# Mutating a minibinder against mesaconyl-CoA hydratase

The target, mesaconyl-CoA hydratase: MRDGVIEVSPGRFRETFGRYFEDFEVGHIYEHRPGRTITDTDNVHFTLLTMNTHPAHFDYEFAKNTEFKKPLVCSPLTVALMVGMSVSDTSQKAVANLGWDKIRLSHPLFPGDTLYAESEVLDKRESSSRPEQGIVTVKTIGKNQDGKIVCTFERTMLIWKRGFGGADD

The starting minibinder, 66 residues long: SNWAEAEAALMRALIIAANLGASDVDVRFPDENGDYDVPASDEFVARVEFTFFRDGRVSTETVYLR

Predicted complex (target, then binder):
């Protein structure tokens, strides 16, 4: 963003990302871009790397005999991508994760599909014990290229207030 | 750190949820300052709550990941 830069010395600029606690407003929605096309390699590698041994994700002979007739993207990959895609808008200035709530997978994804994500601010509140930080809850919704909701969750985070955490870098 | 443990616990919880057939999953982490509903602990890394929706009924099961 043009408004998202700081001049670190004369003529030298650095992009800034994310929002301070004060910048979140309940009801605002952030559309995370770019979208992410999920490849066969992404799915097979992530599934096996994480030891998710259900053959529907990586055994293509098994997958062709399922109701889907093709490999299914593993749900942890979908959640991981939605979290990662949301970082620059929601958690770039986060101190800690407090929790994920109501994680729900509602529609299948397949290799070749493109995932889009967006987050709505549900709540923000002060931290009584950490005056330099605030607590923000967002709802993140993942959709495929056809606009079908594939996954939703809520995420509660500690976020730096303006002037703290060195986050102006 | 909390980041690495939190993400690992999230992935473990999602795999367990799939195996149990849970409809919703909550994954919450100990907070030493009490800003969330899980008190500080060195006994577990995450509290996970699975919610099941079956035949119009709701049930929950709680597990502590170590």
């Amino acid at each position: 963003m043009r408004d998202g830069v700081i001049e670190v010395s004369p003529g030298r600029f650095r992009e800034t990302f994310g929002r301070y606690f004060e910048d979140f407003e309940v009801g605002h929605i952030y559309e995370h871009r770019p979208g992410r096309t999920i490849t066969d390699t992404d799915n097979v590698h992530f599934t096996l790397l994480t030891m998710n041994t259900h053959p529907a994700h990586f055994d293509y002979e098994f997958a062709k005999n399922t109701e889907f007739k093709k490999p299914l993207v593993c749900s942890p990959l979908t959640v991981a991508l939605m979290v990662g895609m949301s970082v620059s808008d929601t958690s770039q200035k986060a101190v800690a994760n407090l929790g994920w709530d109501k994680i729900r997978l509602s529609h299948p994804l397949f290799p070749g599909d493109t995932l889009y994500a967006e987050s709505e601010v549900l709540d923000k509140r002060e931290s009584s014990s950490r005056p330099e930080q605030g607590i923000v809850t967002v709802k993140t919704i993942g959709k495929n290229q056809d606009g079908k909701i594939v996954c939703t969750f809520e995420r509660t985070m500690l976020i730096w207030k303006r002037g703290f955490g060195g986050a102006d870098d | 750190s909390n980041w690495a443990e939190a993400e690992a616990a999230l992935m473990r919880a999602l795999i367990i949820a799939a195996n149990l057939g849970a409809s919703d999953v909550d994954v919450r982490f100990p907070d030493e300052n009490g800003d969330y509903d899980v008190p500080a602990s060195d006994e577990f890394v995450a509290r996970v709550e699975f919610t099941f929706f079956r035949d119009g009924r709701v049930s929950t099961e709680t597990v502590y990941l170590r």

The site centres on target residues Ala94 to Arg104, which mostly form strand. The binder's first strand pairs with this stretch through backbone hydrogen bonds, while its first helix covers target residues including Pro76, Val79 and Trp100. A binder loop reaches the polar region around target Ser127 and Arg130.

All structures and effects on binding described here are computed predictions, not measurements.

## Ile15→Met/Phe29→Trp

Problem: In the binder's helix, Ile15 grazes target Thr50, Asn52 and Pro76. In its first strand, Phe29 lies against target Asn97 through Trp100 and shares a backbone hydrogen bond with Leu98. Would Ile15→Met/Phe29→Trp make a stronger or a weaker candidate?

Solution: Far weaker, the prediction suggests, so the start remains the running best. No reliable bound arrangement emerges. Tryptophan may be too bulky here, but either mutation could be responsible.

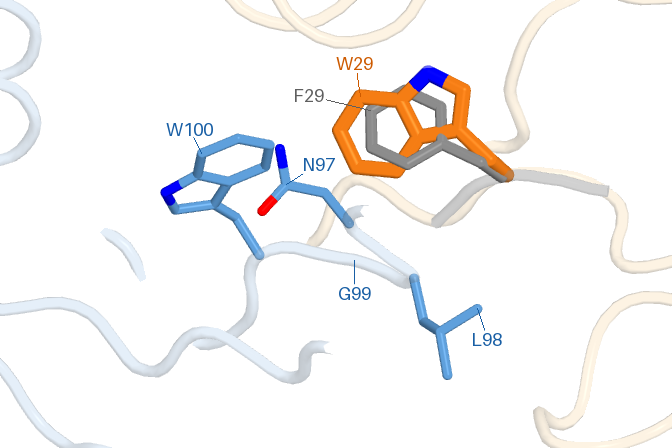
Phe29→Trp, with the old side chain in gray, the new in orange and target Asn97 through Trp100 in blue. In every panel, a dashed line is a polar contact in that particular model; the description keeps to bonds found in a majority of the models.

## Phe29→His

Problem: This candidate changes only Phe29, the ring resting along target Asn97 through Trp100. Categorise Phe29→His: affinity-enhancing, affinity-reducing or affinity-neutral.

Solution: Affinity-reducing, as computed, and Phe29 stays. Again the binder cannot be placed with confidence. Histidine is smaller and more polar, so it probably covers this patch less well.

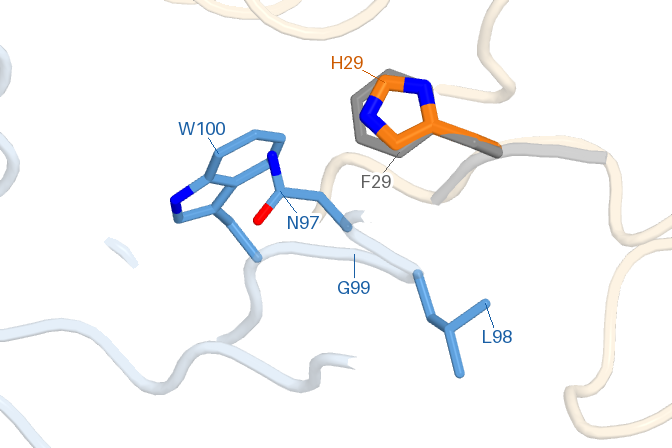
Phe29→His beside target Asn97, Leu98, Gly99 and Trp100.

## Asp24→Glu

Problem: Asp24, early in the binder's first strand, forms a salt bridge with target Arg104. Say whether Asp24→Glu raises binding.

Solution: It does, by a large predicted margin, and this candidate becomes the running best. Glu24 keeps the salt bridge and also rests against target Lys102 and Arg104. The extra methylene probably lets it lie along these long side chains while still pairing its charge.

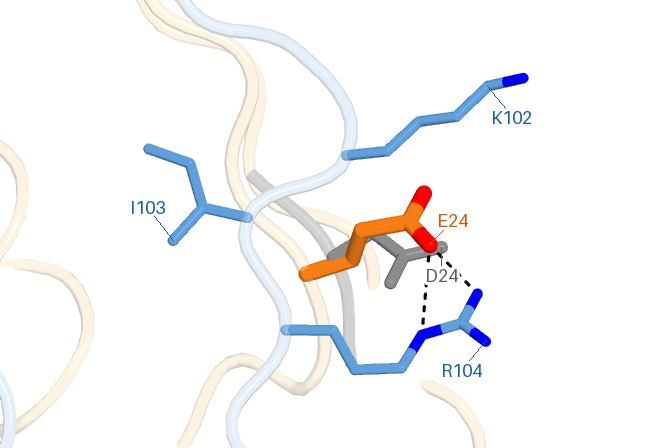
Asp24→Glu with target Lys102, Ile103 and Arg104.

## Val25→Trp/Asp26→Lys

Problem: Binder Val25 pairs its backbone with target Lys102 and Ile103 and nestles against the latter. Binder Asp26 hydrogen-bonds to the Lys102 backbone and touches the like-charged target Asp101. Characterise the effect of Val25→Trp/Asp26→Lys on binding.

Solution: Very unfavourable: predicted binding suffers badly, and both mutations are dropped. No dependable complex is modelled. Lysine might be expected to relieve the repulsion, while tryptophan may crowd the paired strands, but their effects cannot be separated.

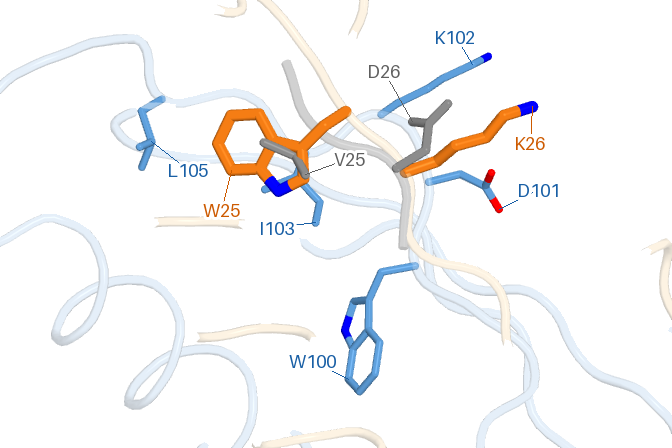
Val25→Trp/Asp26→Lys opposite target Trp100 through Ile103 and Leu105.

## Glu24→Tyr

Problem: Binder Glu24 lies along target Lys102 and Arg104, pairing its charge with the arginine. Is Glu24→Tyr harmful or helpful to the complex?

Solution: Harmful in the prediction, so Glu24 is retained. Tyrosine touches both residues but loses the salt bridge, and binder Val25 no longer packs against target Ile103. Taken together, aspartate, glutamate and tyrosine suggest that this position benefits from both reach and negative charge.

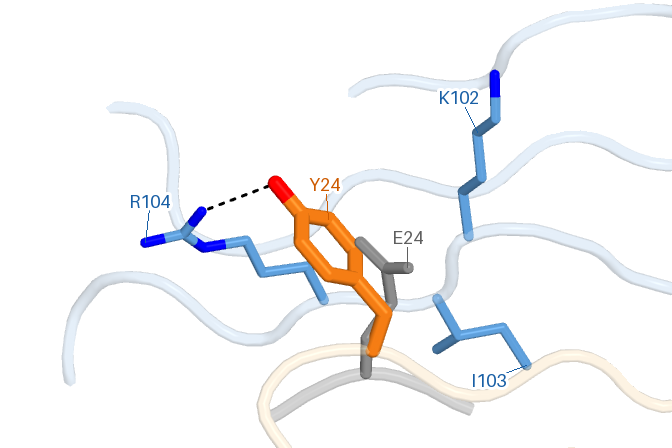
Glu24→Tyr beside target Lys102, Ile103 and Arg104.

## Leu14→Ala/Phe53→Met

Problem: Leu14, in the binder's helix, sits against target Pro76, Val79 and Ile103. Phe53, in its second strand, only brushes target Arg104. What's the binding outcome of Leu14→Ala/Phe53→Met?

Solution: A large predicted reduction, leaving the running best unchanged. Ala14 reaches only Pro76, and Met53 makes no lasting contact. Binder Leu10 and Met11 now meet target Val79, and binder Ile15 meets Pro76, while binder Asp35 loses its salt bridge to target Arg130. Losing leucine's hydrophobic bulk is a plausible cause, though the pair does not isolate it.

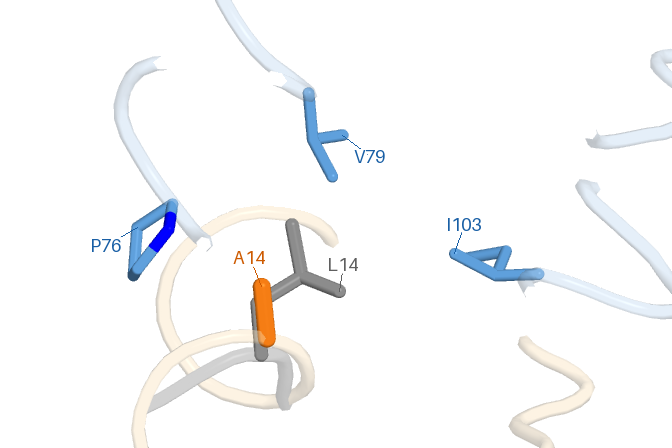
Leu14→Ala facing target Pro76, Val79 and Ile103.

## Phe53→Tyr

Problem: Binder Phe53, with its glancing contact to target Arg104, now changes alone. Would Phe53→Tyr make a stronger or a weaker candidate?

Solution: Neither; it seems equivalent in the model and is not kept. Tyr53 has no steady partner, and binder Glu24 loses its packing against target Lys102. The added hydroxyl apparently finds nothing useful.

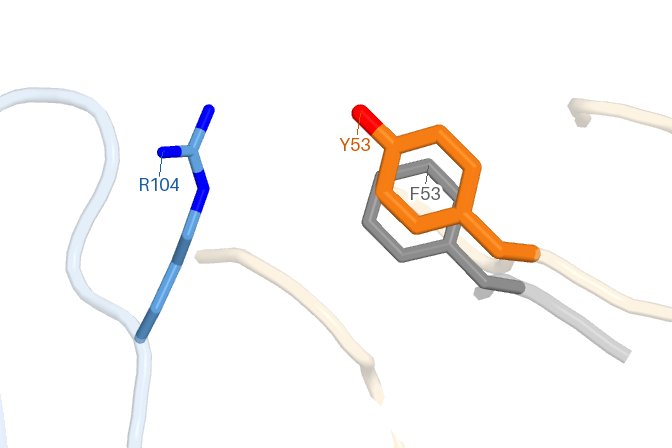
Phe53→Tyr near target Arg104.

## Phe53→Gln

Problem: The same binder ring, at the fringe of target Arg104, gives way to a flexible amide. Is Phe53→Gln affinity-enhancing, affinity-reducing or affinity-neutral?

Solution: Affinity-neutral, by prediction, and Phe53 remains. Gln53 makes no persistent contact. Since the ring can go without evident cost, it probably contributes little to the interface.

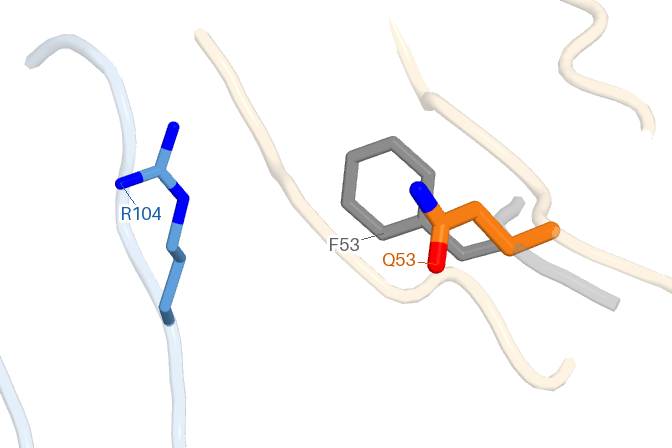
Phe53→Gln near target Arg104.

## Ala6→Ser/Ser23→Asp

Problem: Ala6, in the binder's helix, touches target Asn97. Ser23, in its first strand, skims target Ile103 and Arg104. Say whether Ala6→Ser/Ser23→Asp raises binding.

Solution: It does in the model, and both mutations join the running best. Ser6 stays against Asn97 and adds a hydrogen bond to it, while Asp23 remains peripheral. The new bond may help, as may negative charge near Arg104, but neither mutation is tested alone.

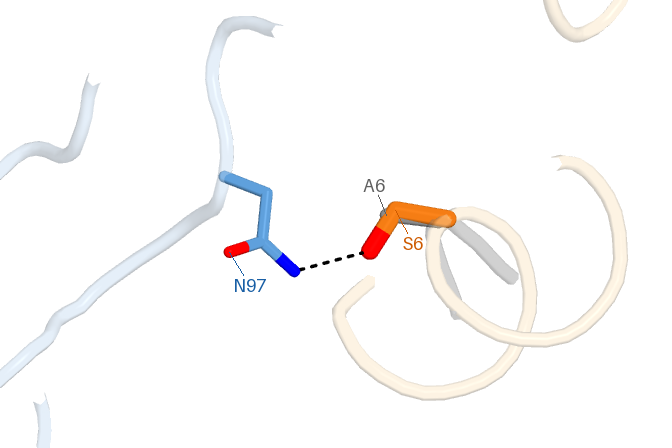
Ala6→Ser beside target Asn97.

## Glu32→Asp/Tyr36→Ser

Problem: In the binder's loop, Glu32 has no stable target contact. Tyr36 leans on target Leu98 and Thr156 and hydrogen-bonds to Asp101 and Thr156. Characterise the effect of Glu32→Asp/Tyr36→Ser on binding.

Solution: Neutral: computed binding is essentially unaltered, and neither is adopted. Asp32 remains unengaged, Ser36 only grazes Leu98, and binder Asp35 loses its backbone hydrogen bond to target Arg125. The contacts do not explain why these losses cost so little.

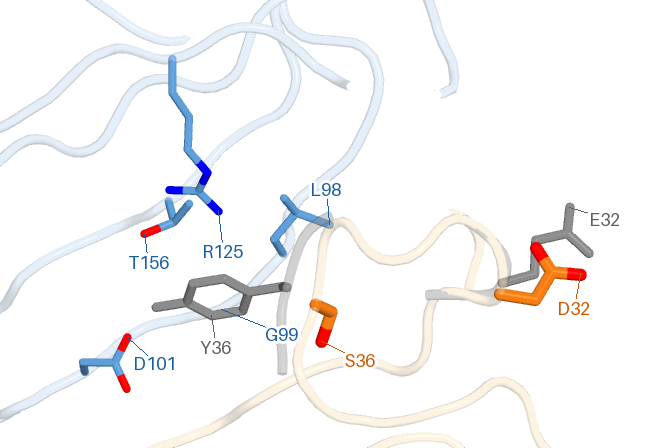
Glu32→Asp/Tyr36→Ser with target Leu98, Asp101, Arg125 and Thr156.

## Asn33→Asp

Problem: Asn33, in the binder's loop, rests against target Ser129 and Arg130. Is Asn33→Asp harmful or helpful to the complex?

Solution: Neither; it is predicted to be roughly neutral, so Asn33 stays. Aspartate keeps both contacts and adds a salt bridge to Arg130. A charge pair between loops may gain little over the interactions each charge already has with water.

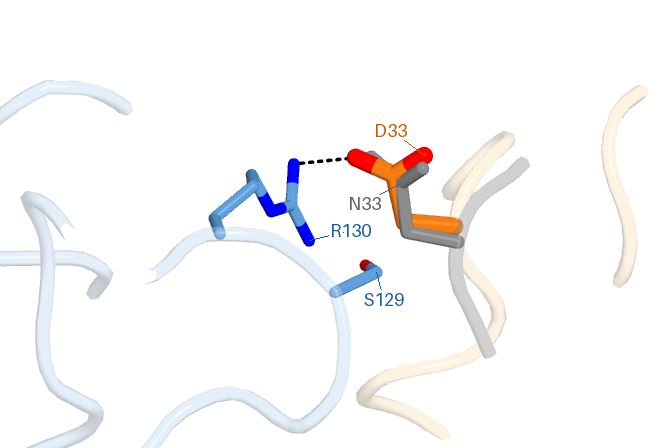
Asn33→Asp beside target Ser129 and Arg130.

## Ser6→His/Asp35→His

Problem: Binder Ser6 hydrogen-bonds to target Asn97. In the binder's loop, Asp35 hydrogen-bonds to target Arg125 and Ser127, forms a salt bridge with Arg130 and touches Ile135. What's the binding outcome of Ser6→His/Asp35→His?

Solution: A predicted reduction, and the running best stands. His6 scarcely reaches Asn97. His35 loses the salt bridge but keeps its hydrogen bonds, adds one to target Ser129 and spreads onto Leu98 and Leu158. The lost polar interactions may outweigh these gains, though each mutation's share is unknown.

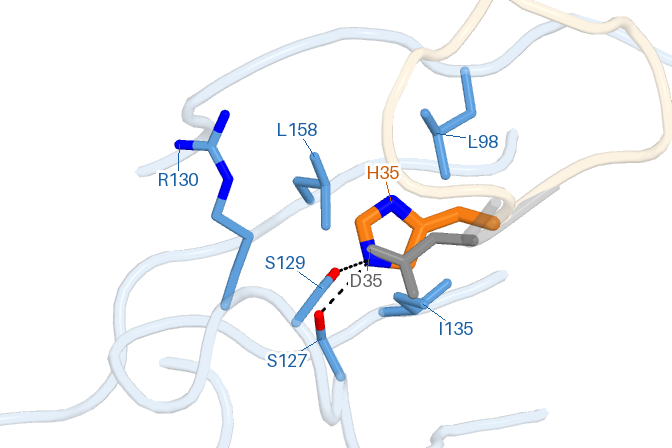
Asp35→His among target Leu98, Ser127, Ser129, Arg130, Ile135 and Leu158.

## Trp3→Met

Problem: Trp3, near the start of the binder's helix, covers target Ala94, Val95, Ala96 and Asn97. Would Trp3→Met make a stronger or a weaker candidate?

Solution: Stronger, the prediction suggests, and it becomes the running best. Met3 touches the same residues, so the contacts alone do not explain the gain. A flexible chain may settle against this strand more easily than a rigid indole.

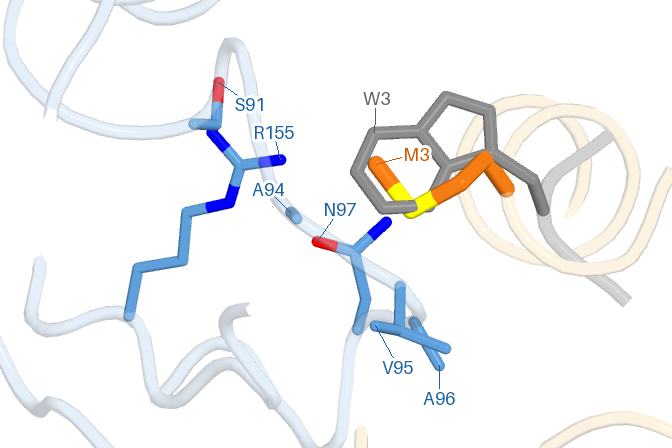
Trp3→Met with target Ser91, Ala94 through Asn97 and Arg155.

## Tyr36→Ser

Problem: Binder Tyr36, still engaging target Leu98, Asp101 and Thr156, now changes by itself. Categorise Tyr36→Ser as enhancing, reducing or neutral for affinity.

Solution: Affinity-neutral, as modelled, and Tyr36 is retained. Ser36 only brushes Leu98, while binder Asp35 gains contact with that leucine. This may partly compensate, or the tyrosine's contacts may simply be worth little.

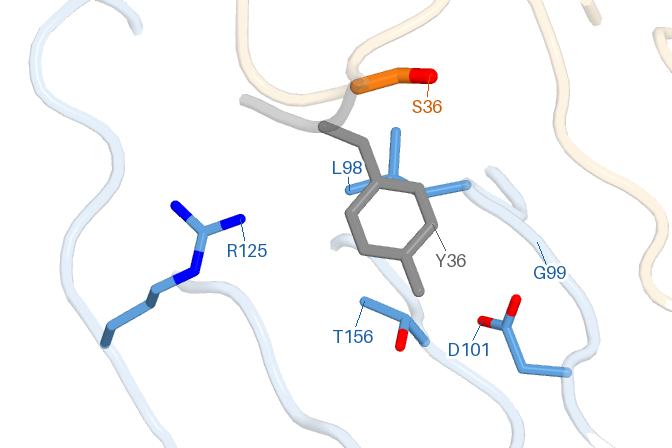
Tyr36→Ser with target Leu98, Asp101, Arg125 and Thr156.

## Glu7→Met/Asn19→Arg

Problem: In the binder's helix, Glu7 lightly touches target Asn97, Trp100 and Arg155, while Asn19 has no regular partner. Say whether Glu7→Met/Asn19→Arg raises binding.

Solution: It doesn't; predicted binding is flat, and neither is carried forward. Met7 settles against target Val83 and Trp100, Arg19 grazes target Met51, and binder Met3 loses contact with target Val95. The gains and loss may offset each other.

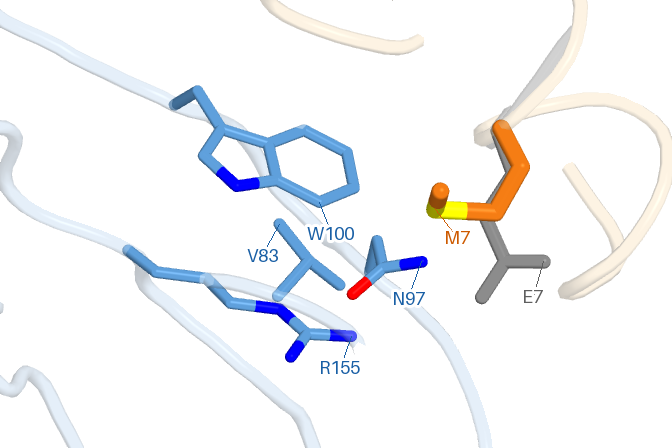
Glu7→Met among target Val83, Asn97, Trp100 and Arg155.

## Val27→His/Asn33→Tyr

Problem: Val27, in the binder's first strand, pairs its backbone with target Trp100, and binder Asn33 touches target Arg130. Characterise the effect of Val27→His/Asn33→Tyr on binding.

Solution: Very unfavourable: computed binding falls sharply, and the pair is dropped. His27 keeps the backbone bond, while Tyr33 lies against target Ser129 and Arg130 and adds a backbone hydrogen bond to Ser129. Binder Met3 and Ser6 lose packing against target Val95 and Asn97, respectively. A larger, polar residue in the strand may disturb how the helix sits, but Tyr33 could also contribute.

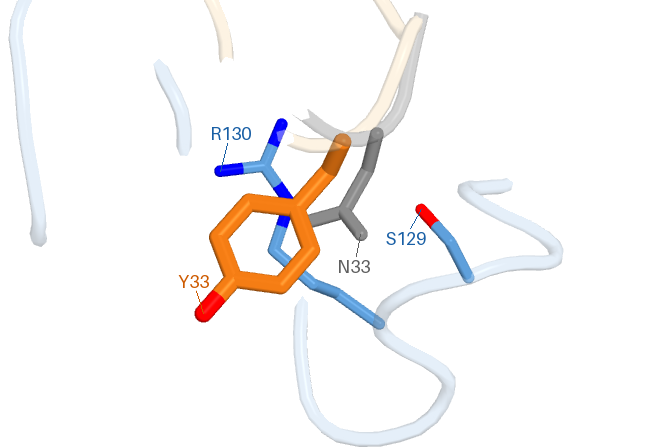
Asn33→Tyr beside target Ser129 and Arg130.

## Leu14→Tyr

Problem: Binder Leu14 occupies the hydrophobic patch formed by target Pro76, Val79 and Ile103. Is Leu14→Tyr harmful or helpful to the complex?

Solution: Harmful, by prediction, so Leu14 stays. Tyr14 keeps those contacts and hydrogen-bonds to target Ser75. Binder Met11 shifts from Pro76 to Val79, binder Ile15 meets Pro76, and binder Glu7 gains a salt bridge to target Arg155. These changes suggest that the larger ring nudges the helix into a poorer fit despite the added contacts.

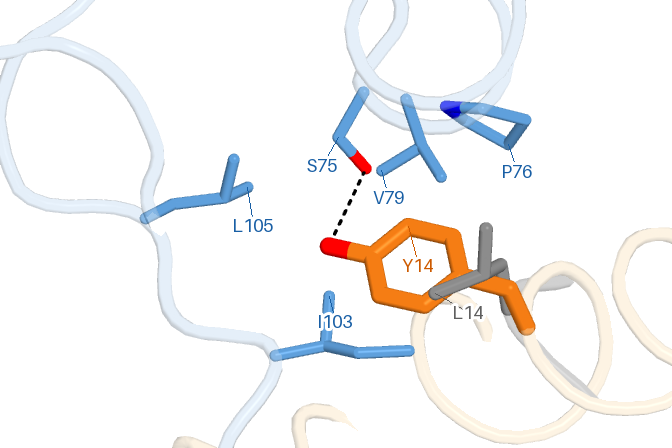
Leu14→Tyr facing target Ser75, Pro76, Val79, Ile103 and Leu105.

## The overall best design

The best design carries Trp3→Met/Ala6→Ser/Ser23→Asp/Asp24→Glu. Its predicted binding ranks far above that of the start, and its interface is modelled with confidence.

Its sequence: SNMAESEAALMRALIIAANLGADEVDVRFPDENGDYDVPASDEFVARVEFTFFRDGRVSTETVYLR

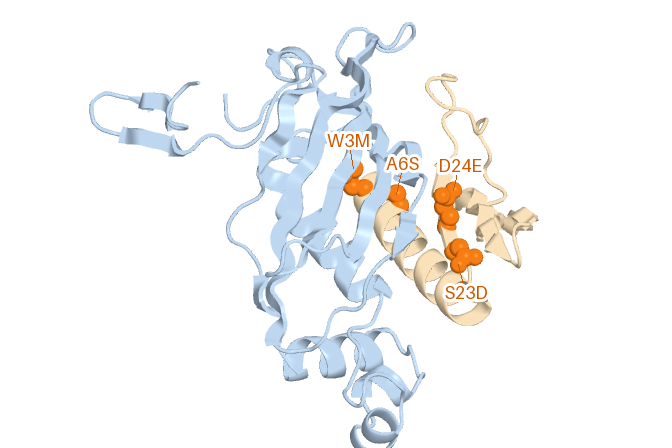
The whole final complex, with the target in pale blue, the binder in pale orange and side chains that differ from the start as orange spheres.

## What this target wants from a binder

The predictions favour a binder strand whose Val25, Val27 and Phe29 pair with the target backbone between Leu98 and Ile103. Binder position 24 does best with glutamate, a long acidic side chain beside target Lys102 and Arg104, and position 29 with phenylalanine's nonpolar ring.

On the binder's helix, they favour flexible methionine at position 3 and medium-sized, hydrophobic leucine at 14. Serine at 6, bonded to target Asn97, is favoured together with aspartate at 23. Binder positions 36 and 53 tolerate losing their rings, and an added salt bridge from position 33 brings no clear gain.

The predictions argue against histidine at binder position 29 and tyrosine at 14 or 24. Shrinking Leu14, enlarging Val25, Val27 or Phe29, and placing histidines at 6 and 35 also look risky, though that evidence comes only from paired mutations. Across these candidates, fit along the strand and helix appears to matter more than simply adding contacts.